# Mutations in an antibody Fv against glutaredoxin

The target is glutaredoxin from Enterobacterales: MQIFDKIKKQINNNHVILYMKGNPKNPQCGFSDRTVKIILFYKIKFTYIDVLKNPDIRKYLPKYANWPTFPQLWVNKELIGGYDILYTLHNNGQLKNILNFKNII

The starting Fv is: VH: QVQLVQSGAEVKKPGASVKVSCKASGYDIIHYFLHWVRQAPGQGLEWMGWIIYAEGDTNYAQKFQGRVTMTRDTSISTAYMELSRLRSDDTAVYYCARARPGVGGVRSGALDYWGQGTLVTVSS VL: DIQMTQSPSSLSASVGDRVTITCRASQSVRNALNWYQQKPGKAPKLLIYAASRLQSGVPSRFSGSGSGTDFTLTISSLQPEDFATYYCQQGLDITSTFGQGTKVEIK

Structure prediction before any mutation:
């Protein structure tokens, strides 16, 4: 499936990639807003994709990931999760280690 | 404790429709696909489709396109599968099942929790 | 659609036997292959996900192997509670498909 190859390439080429509704300056849903604010706390380099401007990704990434909602944070080719997982990892101190290997701004 | 509790058995005549419900508890339903799978007497498992609670998006097996409708009501954590224009070979046990999420890089689409099943009998 | 073919369709075995069931996909499903056990009148139960990973609460006598198109479920020492029908399922595609099942019976 060609869209799955596109998604795989994005994830492989971007060590930290956030799929979100809107962009970091103008998030378009509350979960995307809260998630990007957590990521910005760590001051790391990351890529984002606005799924509202990429309807093919919005449609197919959920099945590729077996994760039906946005935002989705991918690190080192692996789905970390959405807001609730990132919030838990942030609060228990584990998120820094997950984000910090290889990519510091 | 994850639970999927389905509506009771139904007997239908050919040409009718049936709507089976699946009430979820014990987990945050918004993050999961819910699948529908049926099993005719003495036969194997047959995948019918999935629904996402969050946005209501669906995907149906080609065999059921045009006859199946999957819906949900997130306010009561309940999904529905409706099959129309029933015929005798639609007699089956209908299951809902939750897909395991892909977190941690394991994206197998496994169905980790299943409802108890709903027998739908289409009598000729 | 990706077709899943199980082999054998049924087998007879004794308690203590090593049982092997195979599943072949019509095209690569990578490691997105899952195994289920089903007893009469009950819903299926997930045993193995992602080809080789054991689901929580499943006894270690169950194991899975393979990738791509050829997959194997192994029961190292069959127990009385293991007499059941086993299904493979691919979860890679936007659709999903099950194998036709393998019935494991008492010899």
């Amino acid at each position: 499936m060609q869209i799955f190859d596109k998604i795989k390439k994005q994830i492989n080429n971007n060590h930290v990639i956030l799929y979100m509704k809107g962009n970091p300056k103008n998030p378009q849903c509350g979960f995307s807003d809260r998630t990007v604010k957590i990521i910005l706390f760590y001051k790391i380099k990351f890529t984002y994709i606005d799924v509202l401007k990429n309807p093919d990704i919005r449609k197919y990434l959920p099945k590729y990931a077996n994760w039906p909602t946005f935002p989705q944070l991918w690190v080192n080719k692996e789905l970390i999760g959405g807001y609730d997982i990132l919030y838990t990892l942030h609060n228990n101190g584990q998120l820094k280690n997950i984000l910090n290997f290889k990519n510091i701004i | 404790q994850v639970q999927l509790v389905q509506s009771g058995a139904e007997v239908k005549k050919p040409g009718a429709s049936v709507k089976v419900s699946c009430k979820a508890s014990g987990y945050d339903i918004i993050h999961y696909f819910l699948h529908w799978v049926r099993q005719a007497p003495g036969q194997g498992l047959e995948w019918m489709g999935w629904i996402i609670y969050a946005e209501g998006d669906t995907n149906y097996a080609q065999k059921f396109q045009g006859r199946v409708t999957m819906t949900r009501d997130t306010s009561i954590s309940t999904a529905y599968m409706e099959l129309s224009r029933l015929r005798s070979d639609d007699t089956a046990v209908y299951y809902c099942a939750r897909a395991r999420p892909g977190v941690g890089g394991v994206r197998s689409g496994a169905l980790d929790y299943w409802g108890q099943g709903t027998l739908v009998t289409v009598s000729s | 659609d990706i077709q899943m073919t199980q082999s054998p369709s049924s087998l007879s075995a004794s308690v203590g036997d090593r049982v092997t069931i195979t599943c072949r996909a019509s095209q690569s499903v990578r490691n997105a292959l899952n195994w289920y056990q089903q007893k009469p009148g009950k819903a299926p139960k997930l045993l193995i996900y992602a080809a080789s990973r054991l689901q929580s609460g499943v006894p270690s006598r169950f194991s899975g192997s393979g990738s791509g198109t050829d997959f194997t479920l192994t029961i190292s020492s069959l127990q009385p509670e293991d007499f059941a029908t086993y299904y493979c399922q691919q979860g890679l595609d936007i659709t999903s498909t099950f194998g036709q099942g393998t019935k494991v019976e008492i010899k």

The site centers on target residues R58 to F70, where a helix bearing K63 and Y64 runs into a loop bearing N66, W67 and P68. Strand residues W74 and L79 and helical residues D84 and I85 extend it.

All structures and outcomes here are computed rather than measured, so every effect on binding is a prediction. Binder residues are marked VH or VL, unmarked residues are the target's, and numbering is sequential along each chain. Each variant is compared with its parent, the best design so far.

## 1. VH I52→T

VH I52, in CDR-H2, rests against target P68. What happens with the smaller, more polar threonine?

The variant ranks higher and becomes the parent. Threonine keeps the P68 contact, so isoleucine's extra bulk appears unnecessary, though the contacts do not explain the gain.

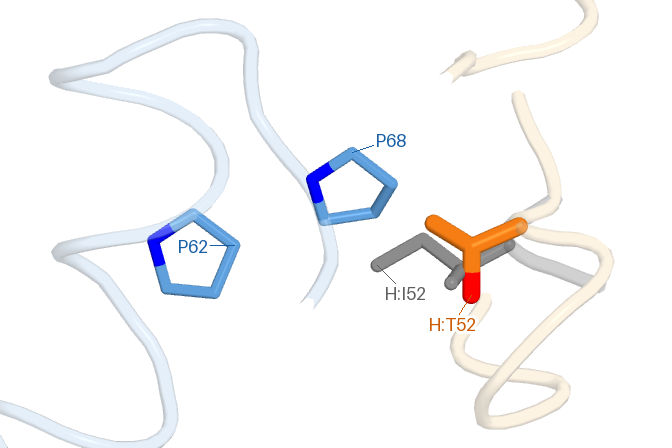
VH I52→T near P62 and P68, with the old side chain gray, the new one orange and target residues blue. The close-ups each come from a single predicted structure, whose polar contacts are dashed; the discussion ignores those that don't recur across predictions.

## 2. VH F33→A

In CDR-H1, VH F33 lies against P62, K63, N66, W67 and P68. How does alanine fare there?

It scores far below the parent, and no reliable binding pose emerges. A methyl group probably cannot replace a ring that spans the target's helix and loop.

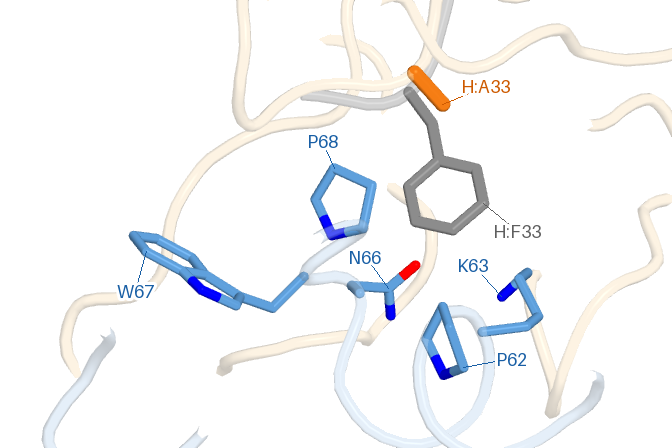
VH F33→A, overlaid on the parent's pose, with P62, K63 and N66 to P68.

## 3. VH G102→R

VH G102, in CDR-H3, forms backbone-to-backbone hydrogen bonds with A65 and N66. What does arginine do here?

This variant is predicted to bind far worse and cannot be placed with confidence. Such closely paired backbones may leave little room for a long side chain.

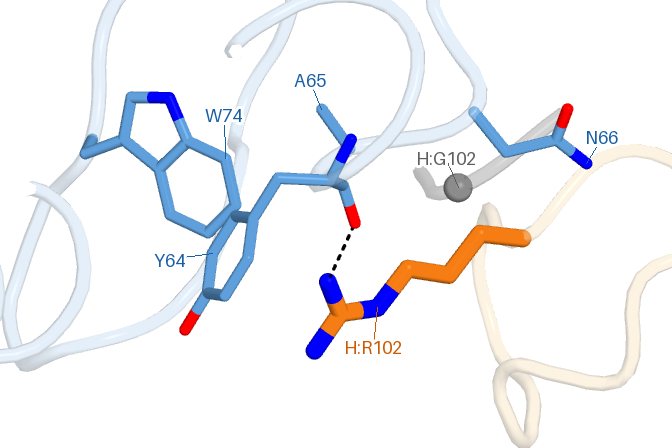
VH G102→R with Y64, A65, N66 and W74.

## 4. VH G102→I

What if the same glycine, bonded to A65 and N66, becomes uncharged isoleucine?

The design ranks far lower, with an uncertain pose. That points to bulk or lost backbone freedom, more than charge, as the likely problem.

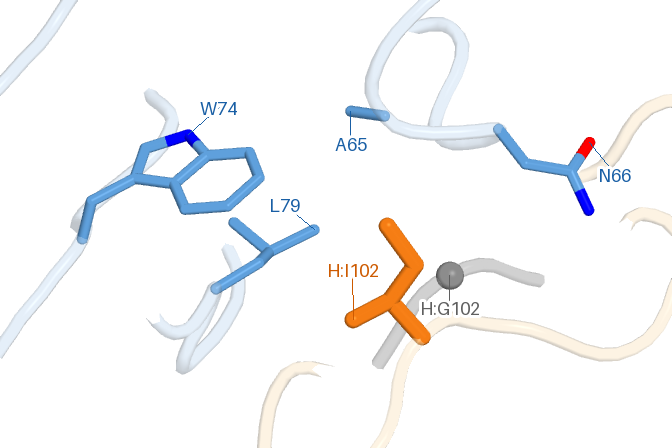
VH G102→I with A65, N66, W74 and L79.

## 5. VH G102→T

Threonine is smaller and carries a hydroxyl. How does it compare with glycine alongside A65 and N66?

It scores below the parent, so glycine stays. In a shifted pose, threonine hydrogen-bonds to the Y64 backbone, keeps the backbone bond to A65, and contacts Y64, A65 and W74. VH H31, Y32 and A99 gain contacts, but VH E55 loses its salt bridges to K21 and R58, and VH V103 leaves W67. Fitting even this side chain seems to cost interactions elsewhere.

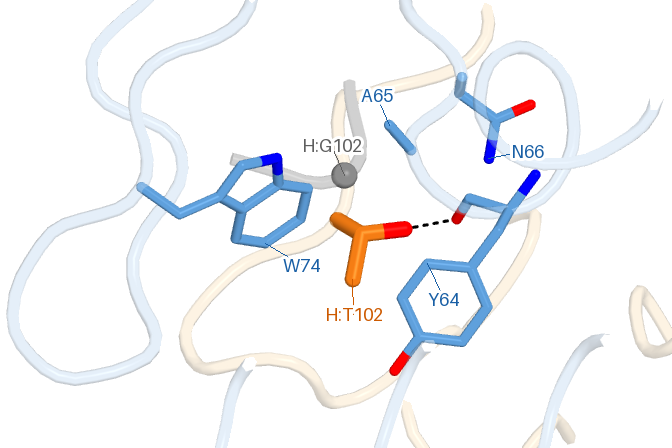
VH G102→T, with the parent overlaid on the variant's pose, near Y64 to N66 and W74.

## 6. VH Y32→F

VH Y32, in CDR-H1, only grazes P68. Does removing its hydroxyl matter?

The variant ranks about level with the parent and is not adopted. Phenylalanine is just as peripheral, suggesting that the hydroxyl contributes little. A contact between VH W50 and K63 disappears without evident cost.

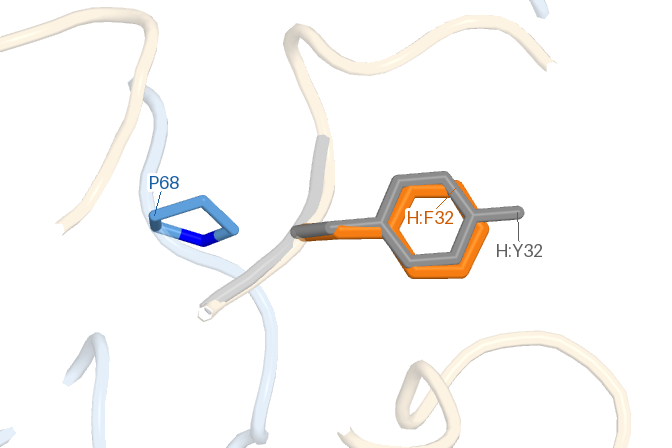
VH Y32→F beside P68.

## 7. VH F33→D

The VH F33 ring covers P62, K63 and N66 to P68. What follows from putting aspartate near that lysine?

Predicted binding is far worse, with no dependable pose. Any attraction to K63 is probably outweighed by lost packing and the cost of burying a charge.

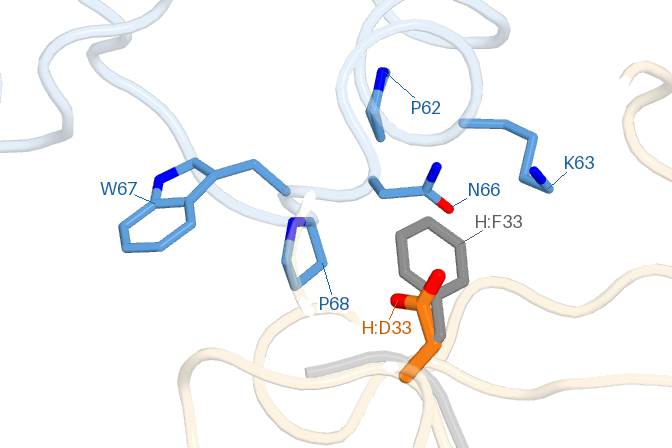
VH F33→D, overlaid on the parent's pose, with P62, K63 and N66 to P68.

## 8. VH P101→S

VH P101, in CDR-H3, leans on W67. What is the effect of exchanging rigid proline for serine?

Serine scores above the parent and is carried forward. It still meets W67, while VH G104 gains a backbone hydrogen bond with L79 and VH V103 loses touch with I85. A more flexible loop may settle more easily against the target.

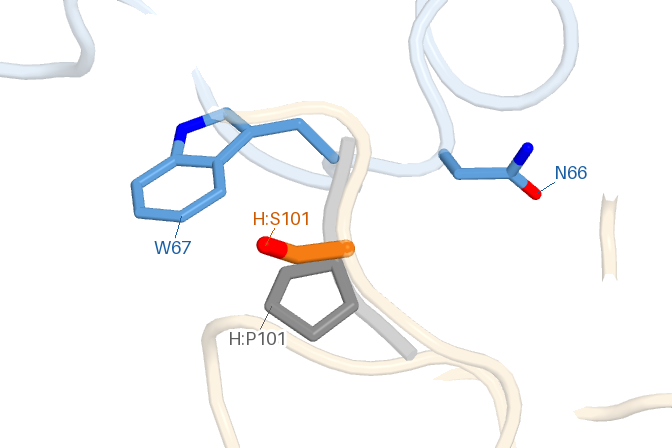
VH P101→S beside N66 and W67.

## 9. VH V103→L

VH V103, also in CDR-H3, now touches W67 and L79. How does the longer leucine compare?

It is predicted to bind better and joins the parent. Leucine keeps both contacts and reaches I85. Fuller coverage of this hydrophobic patch apparently outweighs losing the VH W50 contact with K63 and the backbone bonds from VH G102 to A65 and VH G104 to L79.

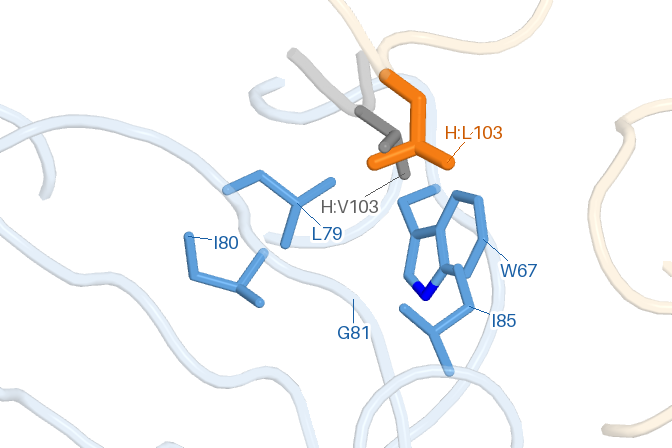
VH V103→L with W67, L79 to G81 and I85.

## 10. VH F33→T

VH F33 still spans P62, K63 and N66 to P68. What happens with a short, branched threonine?

The variant ranks far lower, and its placement is unresolved. Threonine presumably lacks the breadth to cover this surface.

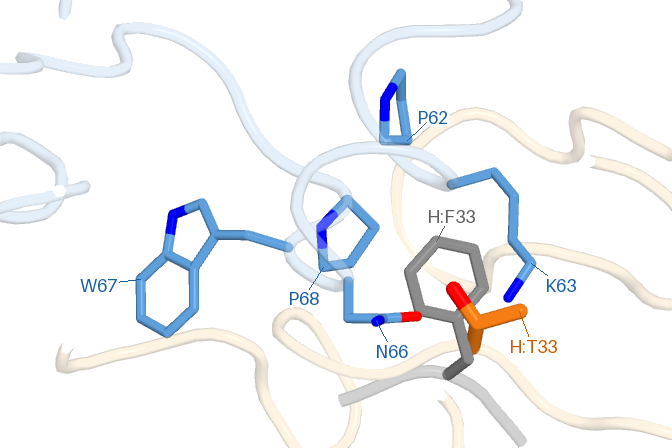
VH F33→T with P62, K63 and N66 to P68.

## 11. VH D57→Y

VH D57, in CDR-H2, forms a salt bridge with R58. What does tyrosine change?

Binding is predicted to be worse, so aspartate remains. Tyrosine hydrogen-bonds to R58, and the VH R107 backbone gains a bond to N66, but these seem not to repay the lost charge pairing.

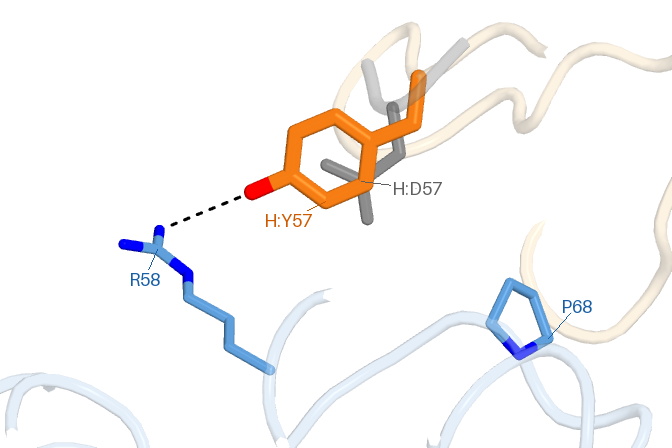
VH D57→Y with R58 and P68.

## 12. VH T52→F

VH T52 sits against P68. How does an aromatic ring fare next to that proline?

It scores far below the parent and yields no trustworthy pose. Since threonine also outranks isoleucine, space here is probably tight.

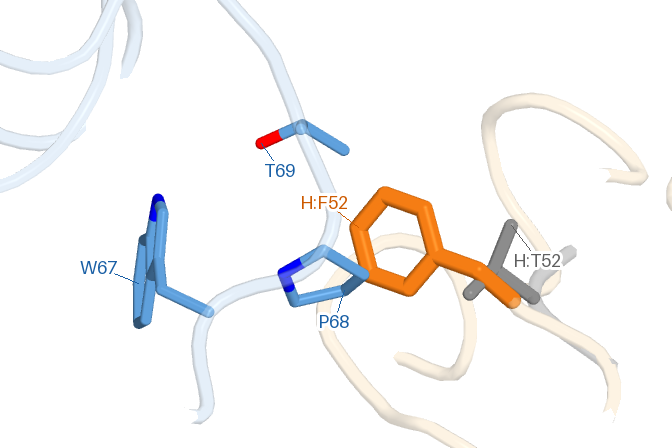
VH T52→F, overlaid on the parent's pose, with W67, P68 and T69.

## 13. VL S96→D

VL S96, in CDR-L3, has no consistent contact with the target. Does aspartate make a difference?

The variant ranks higher and becomes the parent. Aspartate forms a salt bridge with K63, the likely source of the gain. Elsewhere, the backbones of VH S108 and G109 bond to N66 and VL R30 pairs with D5, while VL I94 loses its K63 contact.

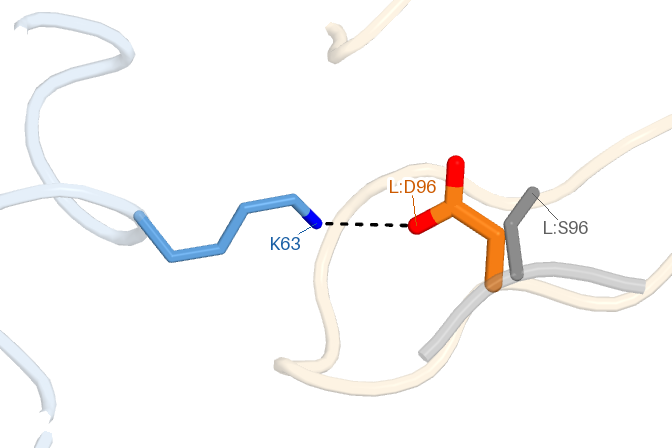
VL S96→D beside K63.

## 14. VH D57→W

What if VH D57, still paired with R58, becomes tryptophan?

This design is predicted to bind far worse. Tryptophan lies against R58 without a salt bridge. VH W50, S101 and G102 gain contacts, but hydrogen bonds from VH R107 to Y64 and VH S108 to N66 disappear, as does VL D93's contact with M1. As with tyrosine, losing the charge probably hurts, and greater bulk may compound it.

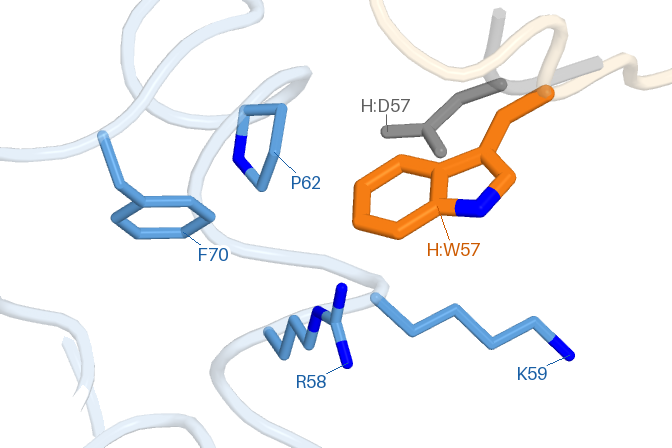
VH D57→W with R58, K59, P62 and F70.

## 15. VH S101→F

In the current parent, VH S101 only brushes N66 and W67. What comes of a phenylalanine here?

The two score about the same, and serine is retained. The ring packs against W67, but VH R107 loses packing and a hydrogen bond with Y64, so the effects may cancel.

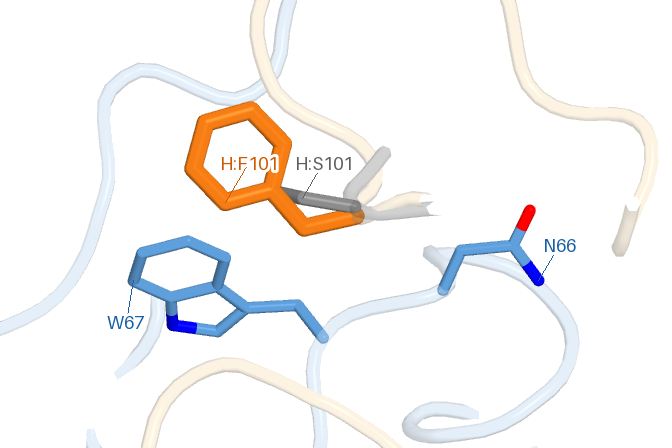
VH S101→F beside N66 and W67.

## 16. VH F33→Q

VH F33 now contacts P62, K63, N66 and P68. How does a long, neutral glutamine compare?

It ranks far below the parent. Glutamine merely skims P62, K63 and P68, and the VL D93 backbone loses its bond to K63. Length seems no substitute for a flat, nonpolar face.

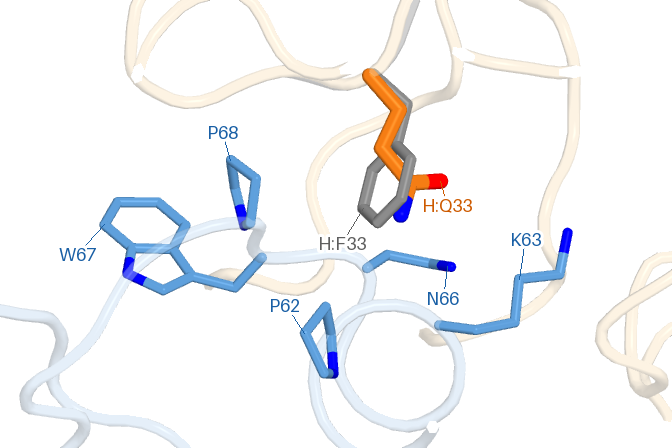
VH F33→Q with P62, K63 and N66 to P68.

## 17. VH F33→D

Against P62, K63, N66 and P68, what does replacing VH F33 with aspartate do in the present parent?

Once more the variant scores far lower and has no credible pose. The mutations adopted since variant 7 apparently do not make the ring dispensable.

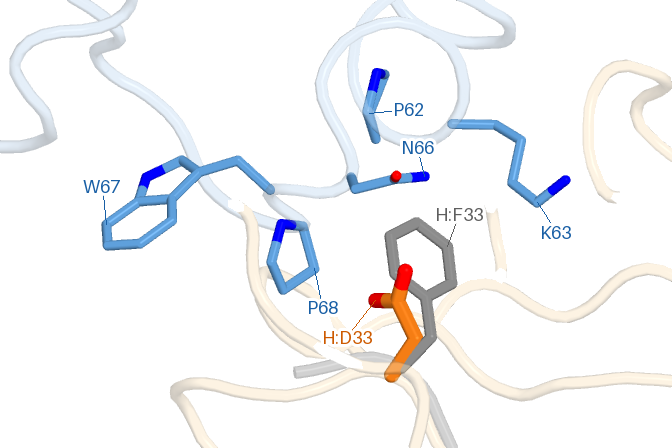
VH F33→D, overlaid on the parent's pose, with P62, K63 and N66 to P68.

## What this target wants from a binder

The best design is variant 13, which combines VH I52→T/P101→S/V103→L with VL S96→D: VH: QVQLVQSGAEVKKPGASVKVSCKASGYDIIHYFLHWVRQAPGQGLEWMGWITYAEGDTNYAQKFQGRVTMTRDTSISTAYMELSRLRSDDTAVYYCARARSGLGGVRSGALDYWGQGTLVTVSS VL: DIQMTQSPSSLSASVGDRVTITCRASQSVRNALNWYQQKPGKAPKLLIYAASRLQSGVPSRFSGSGSGTDFTLTISSLQPEDFATYYCQQGLDITDTFGQGTKVEIK

It ranks far higher than the start, and its interface is modeled with confidence.

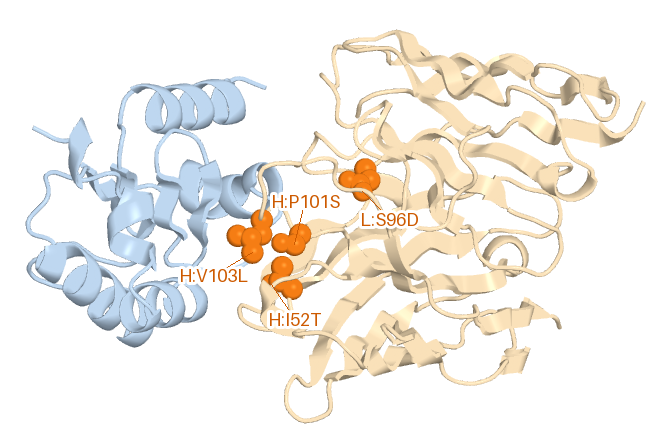
The final complex, with the target pale blue, the binder pale orange and the mutated side chains as orange spheres.

The predictions favor phenylalanine at VH 33 over P62, K63, N66 and P68, and glycine at VH 102 against the N66 backbone. Around these, they prefer compact threonine at VH 52 and leucine at VH 103, reaching W67 and I85. At VH 101, serine outranks proline and phenylalanine does about as well as serine.

They also favor acidic partners for the target's basic residues: VH D57 for R58 and VL D96 for K63. VH E55 pairs with K21 and R58, and VH R107 lies against Y64, A65 and W74, though no variant tests either directly.

The changes to avoid, by these predictions, are small or polar residues at VH 33, added side chains at VH 102, a bulky ring at VH 52, and aromatic replacements for the charge at VH 57.